Side-chain swaps in a nanobody against a SKI/SNO/DAC domain

The starting design is a nanobody modelled against a patch of helix, strand and loop on a SKI/SNO/DAC domain-containing protein from Bilateria.

Target sequence: MQAPIMHPSASSSNHVQLIEYRGAQVAAFNVEGRGALICLPQAFELFLKHFVGGLHTVYTKLKRLEIQPVVCNVEQVRILRGLGAIQPGVNRCKLIAPREFDILYADCTTSR

Starting nanobody: QWQLVESGGGLVQAGGSLRLSCTASGFTISPYVMGWYRQTAGNEREWVAFIGQGGIIVYADSVEGRFTISRDNAKNTVYLQMNSLKPEDTAVYYCAAGNLFGGRRPVFQYWGQGTPVTVSS

Computed backbone of the complex, before any changes:
């Protein structure tokens, strides 16, 4: 995917972008101090749903991995829902750094 | 069989305008996120603009303020109005449709054939 914008970035990070990640376009927001973070439910649906039972398992694994995802604000959830990155009934969503999702993915797919 | 067909591309001088259209057949666009991508020779496709549900629209920073995406679900068509065109906008423009949930991959699973746009200096 192309590099992020060279123009003014919103400090609140409600400006959504799609980034190329693992062969798909994944919704992301810039979060001050954290960089571009991807939509965790979307990434789960695309890359992990066949390896783990659900998002509750993902959050348990993230706790063990000492990874703390960022909770979306109301506007970010609305944007993600409108883009179809999360299902229509979802009222809460978390964001995760791509490097953090890579760690989660390895934990889920190389388990013993 | 489903199809997305782009039209409206062509040659235009810098500062000019073009309006691209993309009409779907074999499916209705109303439940989908519709989008435009563009591609220059030797590079991967880059996203340009998307229009989703609930009035949600997102633009790449390089085109925001100059391009406008819209949709007419009754005509099964999505549009890209391109104003203040620059030589850097020269590319093949592709229409895309997707539904991110329902277990499908990739994010956008329907693609058009593309319509070339050349912006001369």
């Amino acid at each position: 995917m192309q590099a992020p914008i060279m123009h003014p970035s919103a400090s609140s990070s409600n400006h959504v972008q799609l980034i190329e990640y693992r062969g798909a376009q994944v919704a992301a927001f810039n979060v001050e101090g954290r960089g571009a973070l991807i939509c965790l439910p979307q990434a789960f649906e695309l890359f992990l749903k066949h390896f783990v039972g659900g998002l509750h398992t993902v959050y348990t694994k993230l706790k063990r991995l000492e990874i703390q995802p960022v909770v979306c604000n109301v506007e970010q959830v609305r944007i993600l829902r409108g883009l179809g990155a999360i299902q229509p009934g979802v009222n809460r969503c978390k964001l995760i750094a791509p490097r953090e999702f890579d760690i989660l993915y390895a934990d889920c797919t190389t388990s013993r | 069989q489903w199809q997305l067909v782009e039209s409206g591309g062509g040659l235009v001088q810098a500062g000019g305008s073009l309006r691209l259209s993309c009409t779907a057949s074999g499916f209705t666009i109303s439940p989908y996120v519709m989008g435009w991508y563009r591609q220059t020779a030797g590079n991967e496709r880059e996203w340009v603009a998307f229009i989703g549900q609930g009035g949600i629209i997102v633009y790449a920073d390089s085109v925001e303020g100059r391009f406008t995406i819209s949709r007419d679900n009754a005509k099964n068509t999505v549009y890209l109005q391109m104003n203040s065109l620059k030589p850097e906008d020269t590319a093949v423009y592709y229409c895309a449709a997707g539904n991110l949930f329902g277990g499908r991959r990739p994010v956008f699973q329907y693609w058009g054939q593309g319509t070339p746009v050349t912006v001369s200096s």

All structures and outcomes here come from computation, with nothing measured at the bench. Residues are numbered sequentially along each chain, not by an antibody scheme.

The binder's CDR2 supplies much of the starting interface: I56 lies against target I79, G82 and L83, V58 meets target V16 and L83, and Q53 touches target G82 and shares a backbone hydrogen bond with it. Binder F50 and framework residue W47 cover target L18. In CDR1, V33 rests on target L83, and in CDR3, F101 meets target A85 and Q87. Each candidate makes one swap in the incumbent, the best binder design so far, and is compared with it.

1. Q: What does F101L, from an aromatic ring to a branched aliphatic side chain, do in CDR3? A: Computed binding goes up sharply, and this candidate becomes the incumbent. Leucine keeps the contacts with target A85 and Q87 and adds Q42, E45 and I86. The backbone of binder L100 gains hydrogen bonds to target Q42 and G84, and binder R105 forms a salt bridge with target E20. Leucine probably fits where the flat ring cannot, letting the loop settle closer.

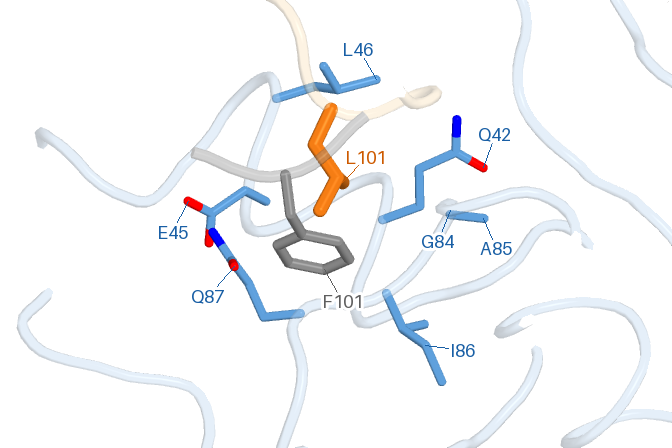
F101L beside target Q42, E45 and G84 to Q87, with the old side chain gray, the new one orange and target residues blue. The close-ups each come from a single predicted structure, whose polar contacts are dashed; the text follows the consensus of the predictions, so the two can differ.

2. Q: How does V107G, which removes a CDR3 side chain, fare? A: It is predicted to bind better and is carried forward. Valine only grazes target Q25, glycine has no lasting contact, and the salt bridge from binder R105 to target E20 disappears. These contacts do not explain the gain, though glycine's backbone freedom may ease the loop's fit.

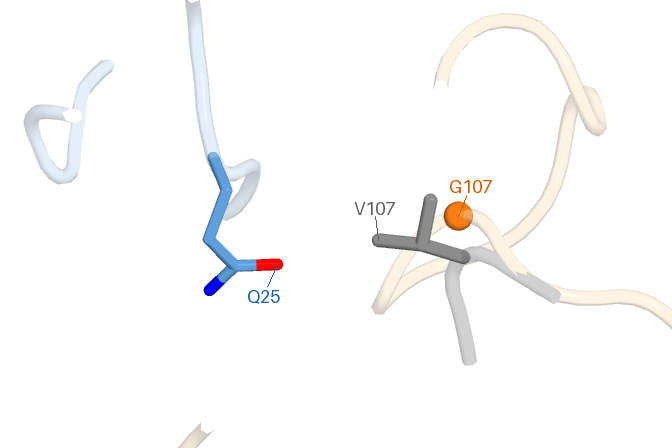
V107G shown with target Q25.

3. Q: Does the more polar side chain of I57T matter in CDR2? A: The prediction is essentially level, so the incumbent stays. Neither residue holds a contact with the target. Nearby contacts trade places: the backbone bond to target G82 passes from binder Q53 to G54, for example, and binder V33 leaves target L83 while binder F50 reaches target Q25.

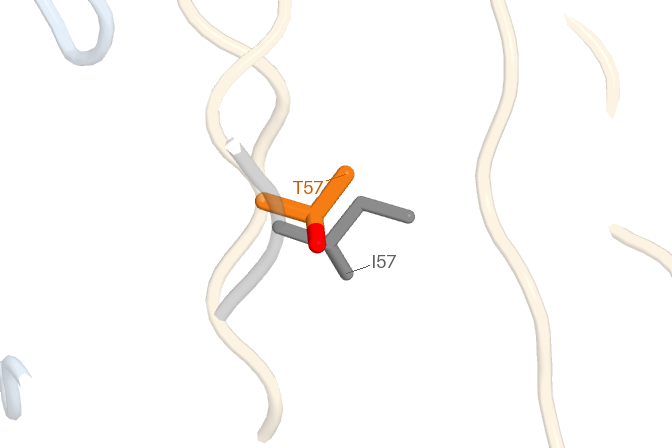
I57T, with no target residue near enough to draw.

4. Q: What follows when P106S takes the proline out of CDR3? A: This candidate comes out ahead in the prediction, and the incumbent now carries F101L/P106S/V107G. Proline's faint touch on target Q25 goes, serine finds no regular partner, and binder R105 comes away from target G23. No new contact accounts for the result. Releasing proline's constraint on the backbone may help the rest of the loop sit well.

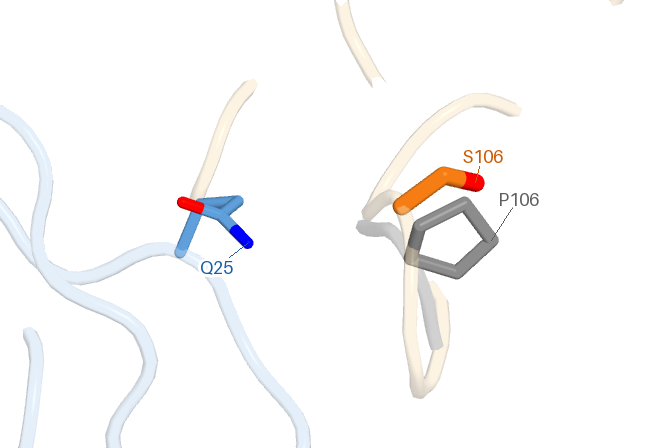
P106S shown with target Q25.

5. Q: With the loop thus altered, how does a return to phenylalanine, L101F, compare? A: Computed binding goes down steeply, and leucine stays. The ring touches target E45 and A85 but gives up Q42, I86 and Q87, and an added contact between binder Q53 and target G82 does not compensate. Since both side chains are hydrophobic, shape seems to be what separates them.

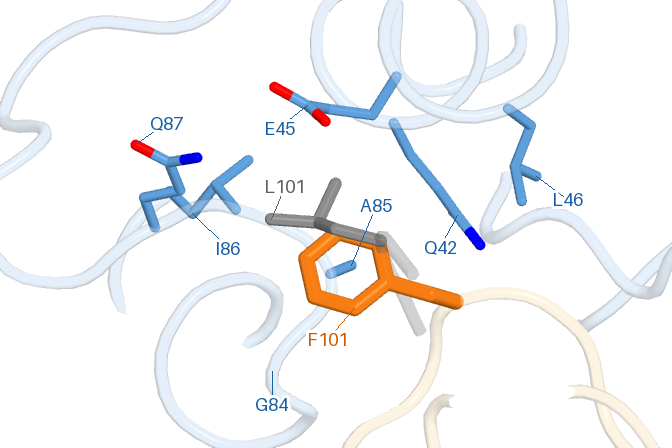
L101F among target Q42, E45, L46 and G84 to Q87.

6. Q: What about I56M, a longer, unbranched side chain in CDR2? A: It is predicted to bind worse and is set aside. Methionine covers the same target I79, G82 and L83 and adds a backbone hydrogen bond to G82. Among several shifts elsewhere, binder V33 leaves target L83 and binder L100 loses its backbone bond to target G84. The stiffer isoleucine may hold the binder in better register along this helix.

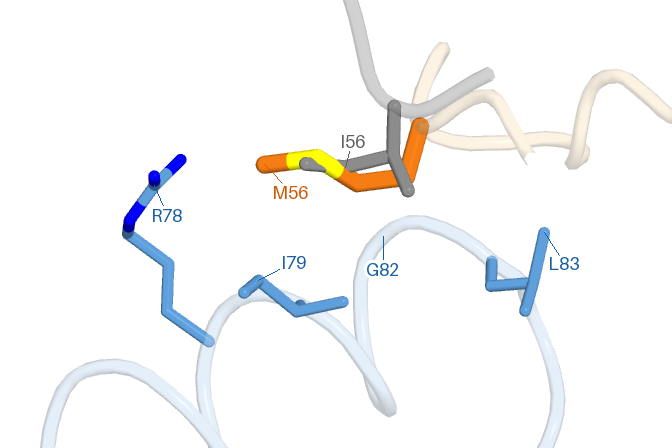
I56M against target R78, I79, G82 and L83.

7. Q: Asparagine is close to leucine in shape but polar, so what does L101N do? A: The swap is computed to be strongly unfavorable. Asparagine keeps target E45 and A85 and makes a backbone hydrogen bond with G84, but loses Q42, I86 and Q87. An amide is costly to pull out of water and probably cannot replace the nonpolar packing of leucine, which is retained.

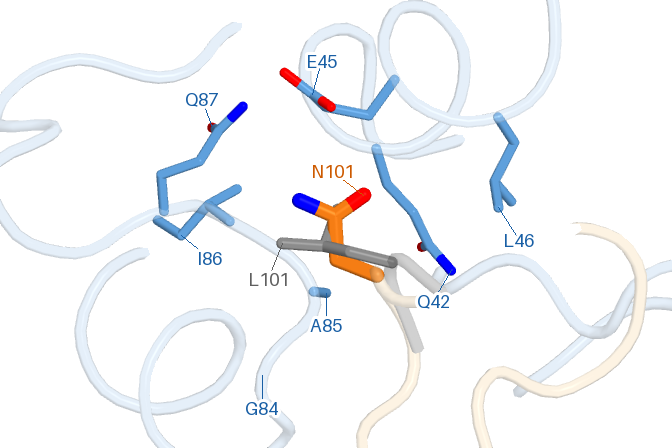
L101N among target Q42, E45, L46 and G84 to Q87.

8. Q: What happens when G52K puts a long, charged side chain into CDR2? A: The candidate falls far behind in the prediction and is dropped. Glycine just brushes target G82, whereas lysine lies against target G84 and the whole binder shifts. Binder W47 loses target L18 and Q25, hydrogen bond included, and moves to V16. There appears to be no room for lysine in the incumbent's pose.

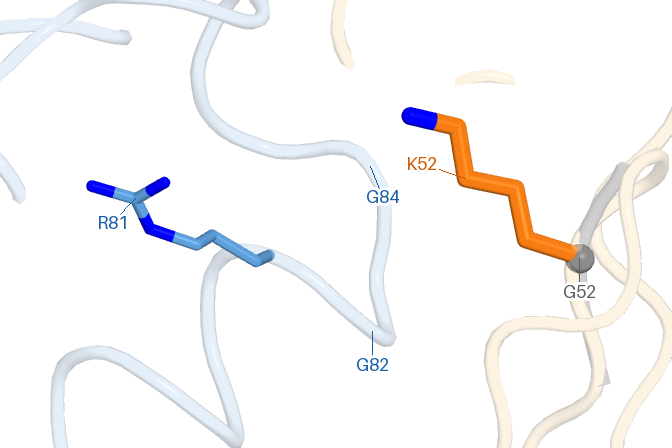
G52K near target R81, G82 and G84, with the old binder laid onto the new pose.

9. Q: How does a smaller, polar ring do at the CDR3 contact, with L101H? A: It is predicted to bind much worse than the incumbent. Histidine hydrogen-bonds to the backbone of target G84 and touches G84, A85 and Q87, but leucine's contacts with Q42, E45 and I86 are gone. The new bonds seem a poor exchange for a side chain that spans the target's helix and loop.

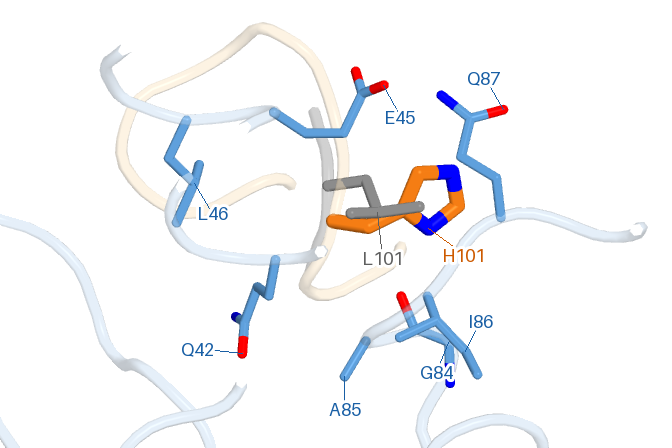
L101H among target Q42, E45, L46 and G84 to Q87.

10. Q: And a small hydroxyl side chain there, L101S? A: Computed binding drops a long way, so leucine remains. Serine retains only target A85 as a packing partner. Its backbone bonds to target G84, while binder L100 switches its own backbone bond from target G84 to L83. Serine is probably too short and polar to fill leucine's place.

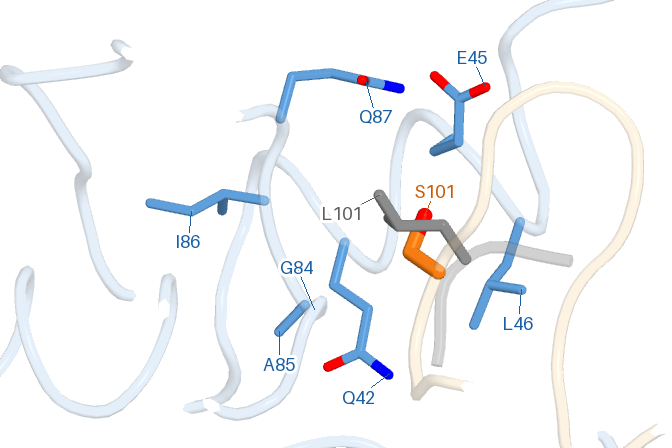
L101S among target Q42, E45, L46 and G84 to Q87.

11. Q: What is one extra carbon worth in CDR2, with V58I? A: The swap is computed to be unfavorable and is not kept. Isoleucine holds target L18 and L83, as valine does, and adds V16, while binder I56 gains target R78. However, binder W47 loses both its packing and its hydrogen bond with target Q25. The added bulk may nudge the framework away from a more useful contact.

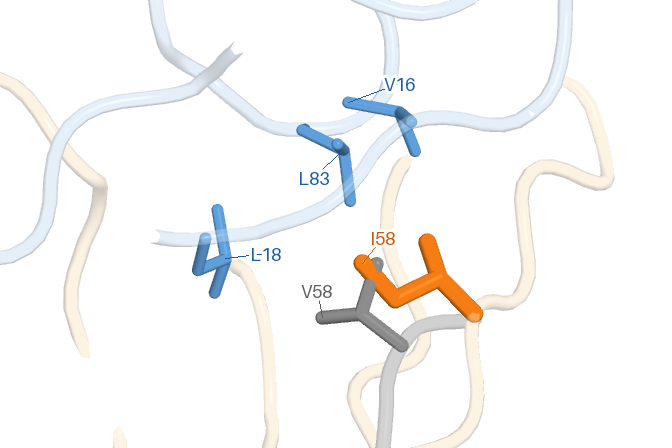
V58I against target V16, L18 and L83.

12. Q: What comes of shortening a polar CDR3 residue with N99S? A: Computed binding goes down, and asparagine stays. Asparagine rests against target G84, which serine hardly reaches. A hydrogen bond appears between binder E64 and target H15, but apparently does not repay the looser fit against the target loop.

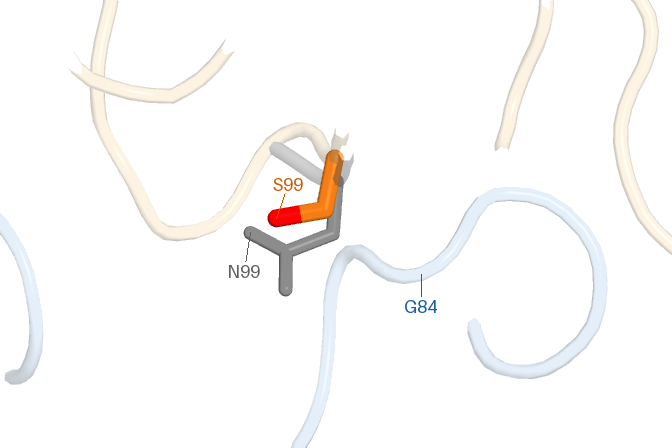
N99S beside target G84.

13. Q: And shortening one in CDR2, with Q53N? A: Predicted binding is about the same, leaving the incumbent in place. Either residue bonds backbone to backbone with target G82, and the backbone of binder G54 picks up a hydrogen bond to target R78. A contact made through the main chain plausibly cares little about the length of the amide side chain.

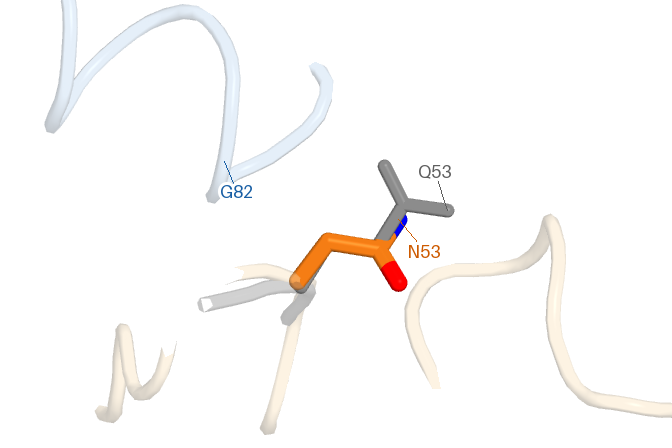
Q53N beside target G82.

14. Q: What does trimming valine to alanine, V33A, do in CDR1? A: This candidate comes out far behind in the prediction. Valine sits against target L83, while alanine scarcely meets it. Other contacts rearrange, with binder V58 trading target L18 for Q17 and binder L100 losing its backbone bond to target G84. Valine, which is kept, may act as a nonpolar wedge that helps position both neighboring loops.

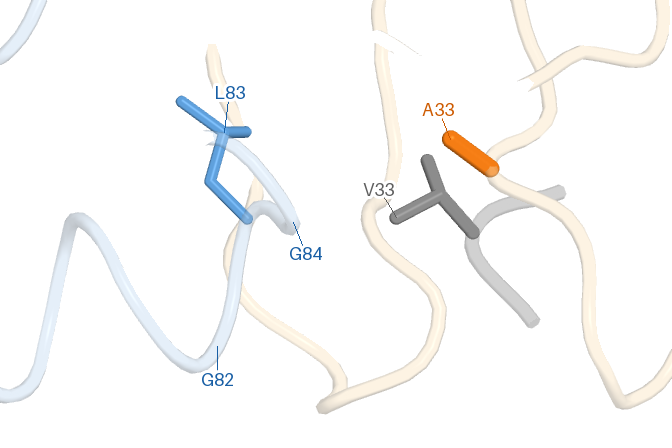
V33A beside target G82, L83 and G84.

15. Q: How does a long, positively charged residue fare in CDR3, with N99R? A: It is predicted to bind far worse and is discarded. Arginine gives up asparagine's contact with target G84 and finds no stable replacement, although binder L101 gains a backbone bond to that glycine. Taken with serine, this suggests a position suited to a medium-sized side chain, though charge may also count.

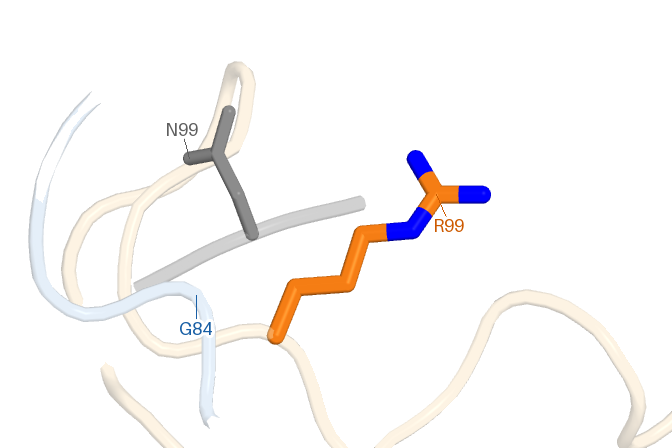
N99R beside target G84.

16. Q: What if the CDR2 glycine takes a hydrophobic side chain, G52L? A: The swap is computed to be highly unfavorable, and glycine stays. Glycine lies at the edge of contact with target G82, but the leucine variant cannot be placed reliably on the target, so its contacts are unknown. That lysine and leucine both fare so poorly points to bulk as the likely problem.

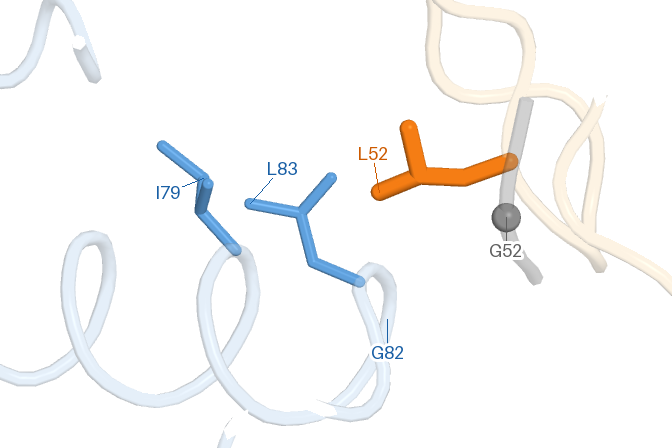
G52L shown with target I79, G82 and L83.

17. Q: Does moving a side-chain branch, with L100I, make a difference in CDR3? A: The candidate comes out behind in the prediction and is not adopted. Isoleucine keeps the backbone bond to target Q42 and the contact with A85, but its other backbone bond moves from target G84 to L83, which it now also touches. Binder L101 and G103 gain backbone bonds, yet L101 loses target I86. Branching next to the backbone may shift the loop and spoil that neighbor's fit.

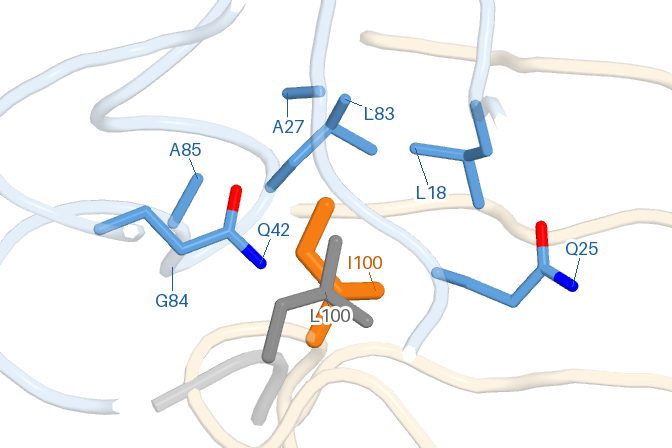
L100I with target L18, Q25, Q42 and L83 to A85.

The best design overall carries F101L/P106S/V107G. It is predicted to bind far better than the start, and its interface is modelled with confidence.

Final nanobody: QWQLVESGGGLVQAGGSLRLSCTASGFTISPYVMGWYRQTAGNEREWVAFIGQGGIIVYADSVEGRFTISRDNAKNTVYLQMNSLKPEDTAVYYCAAGNLLGGRRSGFQYWGQGTPVTVSS

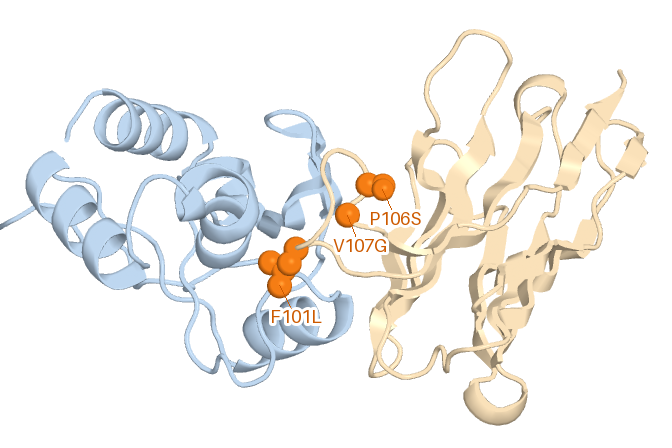
The final complex, with the target pale blue, the binder pale orange and the side chains that differ from the start as orange spheres.

What, then, does this target want from a binder? The predictions favor close-fitting nonpolar side chains around target I79 to Q87, supported by backbone hydrogen bonds. The clearest preference is for leucine at binder position 101, bridging target Q42 and E45 to A85, I86 and Q87. Beside it, they favor binder L100, whose backbone bonds to target Q42 and G84, and the medium-sized N99 against that same glycine.

Around target L83, the preferred binder residues are the branched V33, I56 and V58. Binder W47 and F50 supply aromatic cover for target L18, with W47 also bonding to Q25, though neither is varied here. The predictions favor glycine at binder position 52, and small, flexible residues at 106 and 107, away from steady contact. Binder positions 53 and 57 tolerate the modest swaps tried.

They argue against rings or polar side chains at binder position 101, bulk at 52, a smaller residue at 33, and serine or arginine at 99. Even conservative swaps at 56, 58 and 100 lower computed binding despite adding contacts, so a new contact is best judged together with what it displaces.